# Substitutions in a minibinder against ribosome-binding factor A

The target was ribosome-binding factor A from Campylobacter jejuni.

Target sequence: MNPSEIKKLRTESILKELIPEALANLDDENLKNLCVVDVECKKGRYDAFVYLDKMFFNVHEQEKILSSLKKASRALQNYCMSEQGWYRCPNFHFKFDDRLEYQNHMDALFEKIKKDKNES

Starting binder sequence: MTKKERKEKQKQIVYKRLEKVQEYFNEFMEVVKENGGKHPDDIKELLKIMNEIKNIYLKILKRIN

Backbone model:
Amino acid sequence: MNPSEIKKLRTESILKELIPEALANLDDENLKNLCVVDVECKKGRYDAFVYLDKMFFNVHEQEKILSSLKKASRALQNYCMSEQGWYRCPNFHFKFDDRLEYQNHMDALFEKIKKDKNES
Amino acid sequence: MTKKERKEKQKQIVYKRLEKVQEYFNEFMEVVKENGGKHPDDIKELLKIMNEIKNIYLKILKRIN
């Protein structure tokens, strides 16, 4: 693993800890219960994709949260820079984790098993 | 808010998700009791998926320390 990749992975690890702290530090009703699943840096450390767990949020709530996060993004970056002593923080791109197929698959299996219990 | 308090708040967020997974598992096991042994591969697949979700949340919880 080369030095650039090590710095990327370290930045990802740091942001996995700091972004939840930054979110907890905001006094925003819409952003209270967000859970960061993963952070993935792109273009070196220029961009950071932040994947959020969707367990408690329907599609409408997810869209509202993403809009709020766009507005809060600078404040979240400033928190991270202050805590780490960084003069530059990656640009944050928030997404809800695409395990929707994963959960939909689980629900489909459950309904299949439940539906057929009465056919014996 | 102290760093300790922020970490505890983050832990509570993850605990709520683990509780949700547990509730889903409990509901599923009630259905399995009445299933009569049908669809064993689908049951295995669903249990595998639930365990994967649980492990994701456990990894997040460990990270907060």
């Amino acid at each position: 693993m080369n030095p650039s990749e090590i710095k990327k992975l370290r930045t990802e690890s740091i942001l996995k800890e700091l972004i939840p702290e930054a979110l907890a530090n905001l006094d925003d009703e819409n952003l209270k219960n967000l859970c960061v699943v993963d952070v993935e840096c792109k273009k070196g450390r220029y961009d950071a994709f932040v994947y959020l767990d969707k367990m408690f949020f329907n599609v409408h709530e997810q869209e509202k949260i993403l809009s709020s996060l766009k507005k809060a993004s600078r404040a979240l970056q400033n928190y991270c820079m202050s805590e780490q002593g960084w003069y530059r923080c990656p640009n944050f791109h928030f997404k809800f984790d695409d395990r929707l197929e994963y959960q939909n698959h689980m629900d489909a299996l459950f309904e299949k098993i439940k539906k057929d219990k009465n056919e014996s | 808010m102290t760093k300790k308090e922020r970490k505890e708040k983050q832990k509570q967020i993850v605990y709520k998700r683990l509780e949700k997974v547990q509730e889903y598992f409990n509901e599923f096991m009630e259905v399995v009791k009445e299933n009569g042994g049908k669809h064993p591969d689908d049951i295995k697949e669903l249990l595998k998926i639930m365990n994967e979700i649980k492990n994701i949340y456990l990894k997040i919880l460990k990270r907060i320390n």

All structures and binding outcomes described here were computed, and none was measured.

## K3R

K3R had a neutral influence on predicted binding, and the starting design remained the current lead. In the binder's first helix, K3 had only grazed target E21 and E83. Arginine formed a salt bridge with E21, but such a pair may gain little over interacting with water.

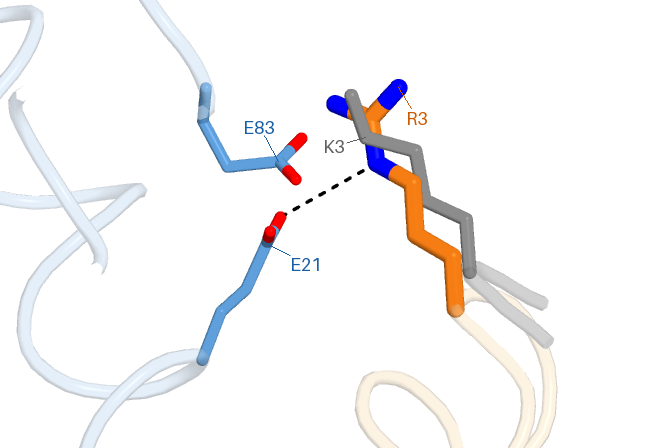
K3R beside target E21 and E83, with the old side chain gray, the new one orange and target residues blue. Dashes in these pictures mark polar contacts in a single prediction; only those that persist from model to model count as bonds in the text.

## K38L+I43F+E45Y+R63D

Per the model, K38L+I43F+E45Y+R63D severely impaired recognition and was discarded. In the binder's loop, K38 had hydrogen-bonded to target S120. In the second helix, I43 and E45 had rested against target I113 and L109, respectively, and R63 had bonded to the target backbone at V36 and V37. Aspartate cannot donate such bonds, but the variant could not be placed reliably, and no single cause was isolated.

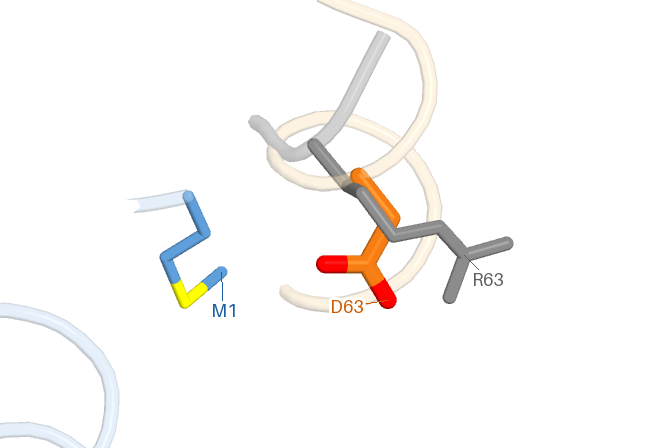
R63D near target M1, with the previous binder superimposed on the new pose.

## R17L+E34W+E52M

With R17L+E34W+E52M, the binder's predicted hold loosened greatly, and the current lead stood. Binder R17 and E34, both in the first helix, had formed salt bridges with target D53 and K117, respectively, while E52 had no steady partner. Losing these charge pairs may have contributed, although no dependable complex emerged to show it.

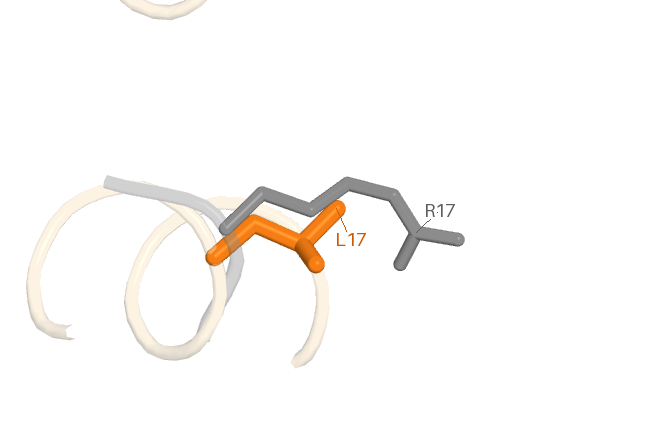
R17L, with the previous binder superimposed on the new pose.

## I60A

I60A disfavored predicted binding and was dropped. Late in the second helix, isoleucine had nestled against target C35 and V37, whereas alanine scarcely reached V36. A methyl group was probably too small to cover this nonpolar patch.

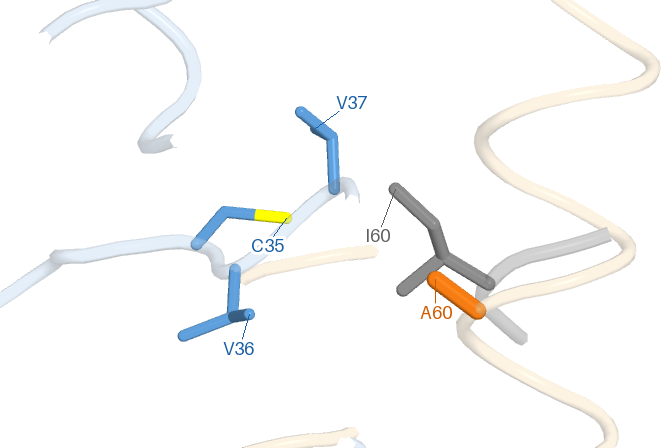
I60A beside target C35, V36 and V37.

## I53Y

In the model, I53Y enhanced recognition, and the variant became the current lead. This second-helix isoleucine had touched target Y102 and M106. Tyrosine kept both contacts, reached target M55 and Q103, and hydrogen-bonded to the Q103 backbone. The site apparently suited a larger ring with a polar tip, even though binder F28 and I43 lost contact with target I113.

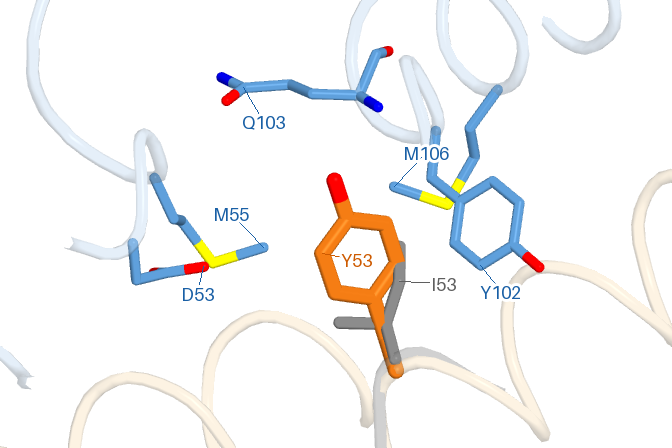
I53Y among target D53, M55, Y102, Q103 and M106.

## I49L

With I49L, the modelled hold loosened, so isoleucine was retained. Both side chains lay against target Y102, H105 and M106 from the second helix, so the local contacts did not explain the loss. Different branching may have shifted the fit, since several distant contacts changed.

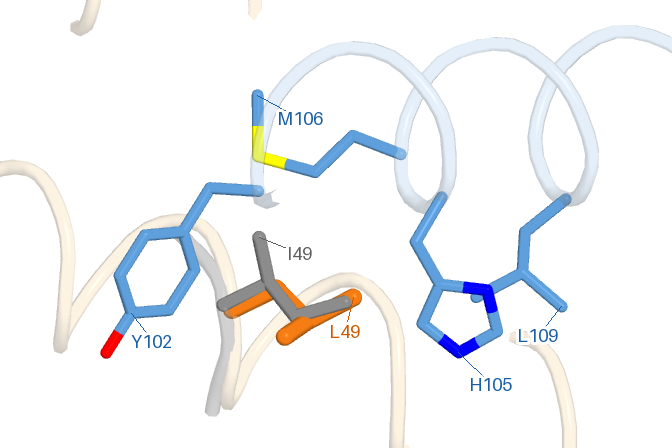
I49L beside target Y102, H105, M106 and L109.

## R17A

R17A strongly disfavored predicted binding and was rejected. Arginine had paired with target D53, bonded to the backbone of N33, and lain along C35, M55 and F56. Alanine kept only the contact with target F56. This single substitution suggested that the site depended on a long side chain ending in a positively charged hydrogen-bond donor.

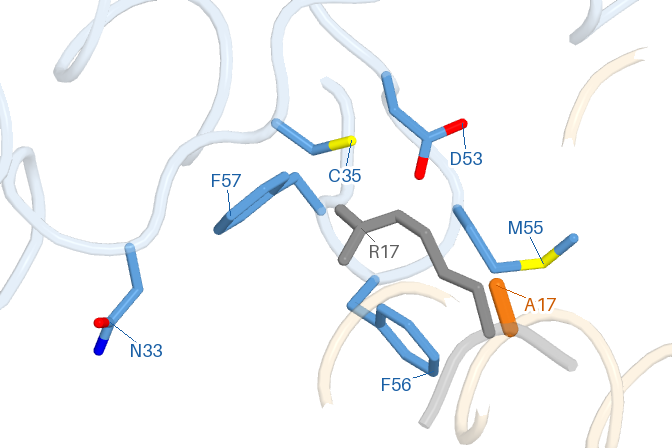
R17A with target N33, C35, D53, M55, F56 and F57.

## D42Y+Y53F+R63M

According to the model, D42Y+Y53F+R63M greatly impaired recognition, and it was not kept. Each substitution removed a polar group from the second helix: the carboxylate paired with target K112, the hydroxyl bonded to the target Q103 backbone, and the guanidinium bonded to the target V36 backbone. The variant's placement was uncertain, and the three effects could not be separated.

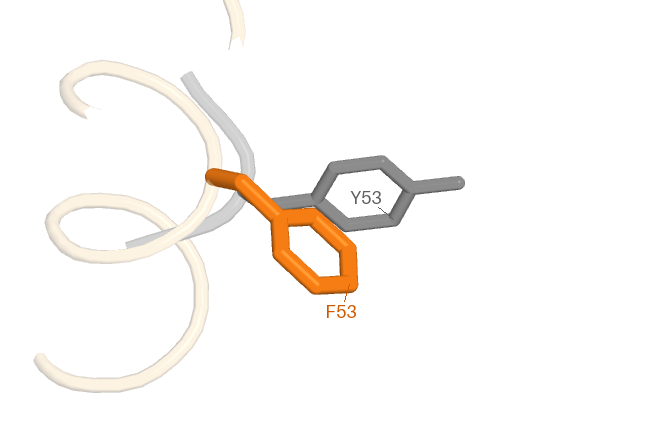
Y53F, with the previous binder overlaid on the new pose.

## I13V+R17S+Y53M

With I13V+R17S+Y53M, the computed hold weakened sharply, leaving the I53Y variant as the current lead. Binder I13 had touched target N33, while binder R17 and Y53 had combined packing with polar bonds. No trustworthy arrangement was found for their replacements. Shortening R17 was a plausible cause, given R17A, but the other substitutions may also have mattered.

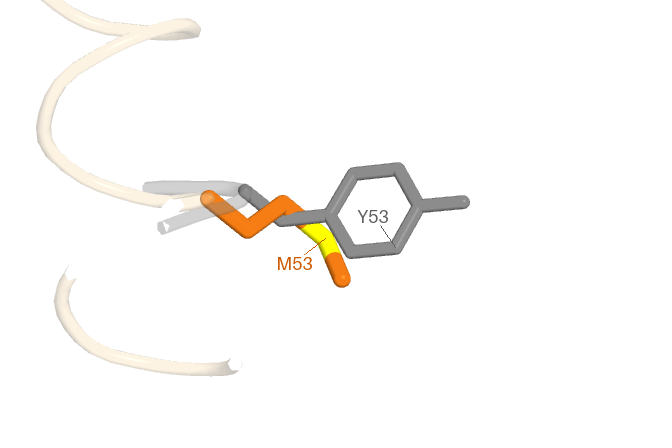
Y53M, with the previous binder overlaid on the new pose.

## K9H+Y24W+I56K

K9H+Y24W+I56K strongly favored predicted binding and joined I53Y in the current lead. In the first helix, H9 preserved lysine's contact with target A24 and added hydrogen bonds to target N33 and the K32 backbone. Binder Y24 had touched target M106 and F110 and bonded to D107; tryptophan instead lay against target M55 and M106, whose flexible, sulfur-containing side chains suit aromatic rings.

In the second helix, I56 had only brushed target V37 and L100. Lysine packed against both and formed salt bridges with target D53 and D97, using its hydrocarbon stem as well as its charge. Any of the three could have driven the gain, which came despite binder R17 losing its bond to the target backbone.

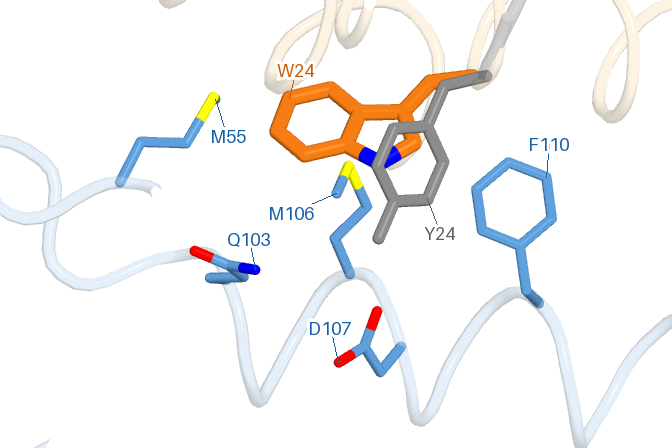
Y24W among target M55, Q103, M106, D107 and F110.

## K3R+I13V+V32A

Per the model, K3R+I13V+V32A probably left recognition intact, and it was not adopted. Binder K3 had paired with target E83 alone, whereas arginine also reached E17 and E21. Binder V13 kept isoleucine's contacts with target N33 and C35, and binder position 32 had no consistent partner before or after. Extra salt bridges again brought no evident net benefit.

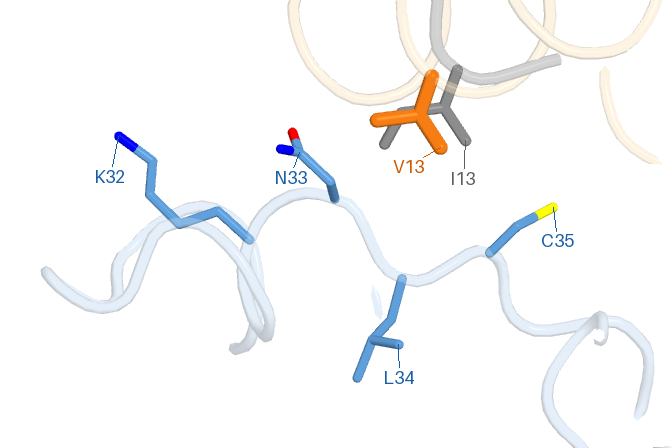
I13V beside target K32, N33, L34 and C35.

## E27M

With E27M, the predicted hold was essentially unchanged, and the current lead stood. In the first helix, methionine preserved glutamate's contact with target F110 but gave up the salt bridge to K114. Either that bridge mattered little, or new interactions of binder K20 and W24 with target D107 compensated.

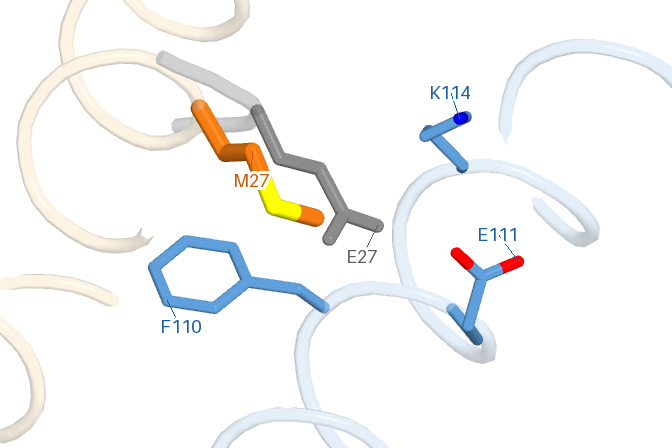
E27M beside target F110, E111 and K114.

## K3R+R6A+F28L+M29Y

K3R+R6A+F28L+M29Y slightly favored predicted binding, and all four first-helix substitutions entered the current lead. Position 3 switched its salt bridge from target E83 to E21, while A6 kept arginine's contact with E21 but lost target A24. Binder L28 touched target F110 as phenylalanine had, and position 29 still lacked a steady partner. Elsewhere, the binder M1 backbone bonded to target N25, and binder M50 reached target M106. The small gain could not be assigned to one substitution.

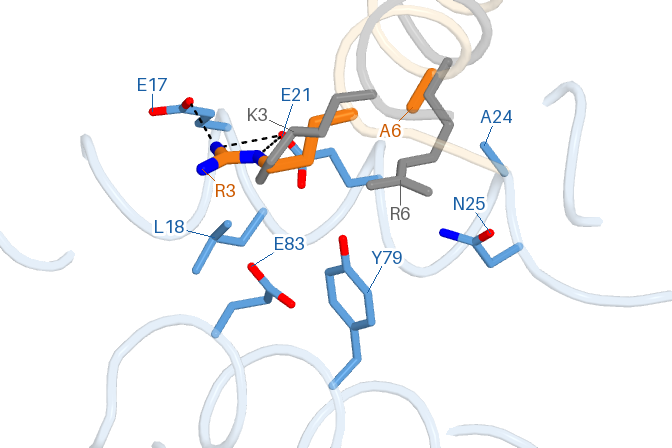
R6A and K3R with target E17, L18, E21, A24, N25, Y79 and E83.

## E27W

In the model, E27W left recognition about the same and was not carried forward. Tryptophan lay against target F110 and K114, replacing glutamate's salt bridge with packing. Together with E27M, this suggested a tolerant position where quite different side chains could cover F110.

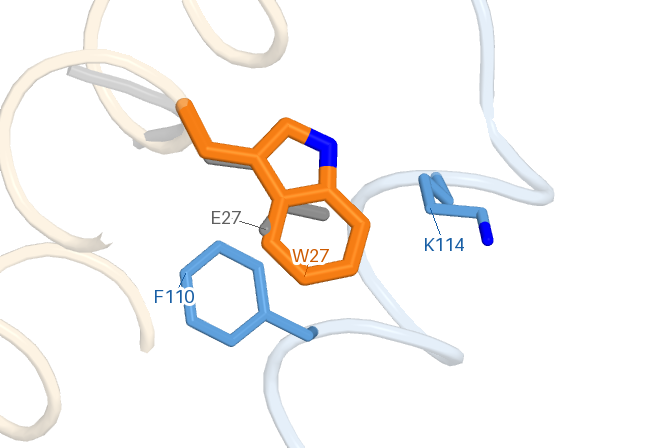
E27W beside target F110 and K114.

## The final design and what the target wants

The best design was K3R+R6A+K9H+Y24W+F28L+M29Y+I53Y+I56K, predicted to bind far better than the starting design.

Final binder sequence: MTRKEAKEHQKQIVYKRLEKVQEWFNELYEVVKENGGKHPDDIKELLKIMNEYKNKYLKILKRIN

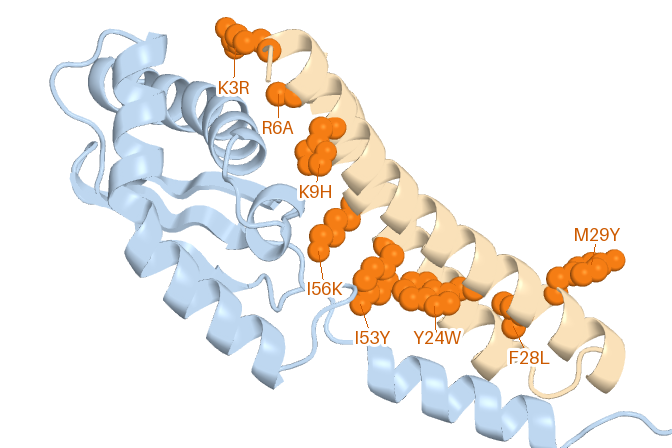
The final complex, with the target pale blue, the binder pale orange and substituted side chains as orange spheres.

The predictions favored side chains that combined packing with a polar bond. Single substitutions supported arginine at binder position 17, facing target D53, and tyrosine at position 53, which in the final complex touched target M55 and L100 and bonded to the L100 backbone. They also supported isoleucine at binder position 49, against target Y102 and M106, and at position 60, against target C35 and V37. A hydrogen-bonding H9, aromatic W24 and cationic K56 on the binder were favored as a group.

Binder positions 3 and 27 tolerated change with little predicted effect. The predictions argued against shortening binder R17 or I60, changing I49 to leucine, or removing several polar interface contacts at once.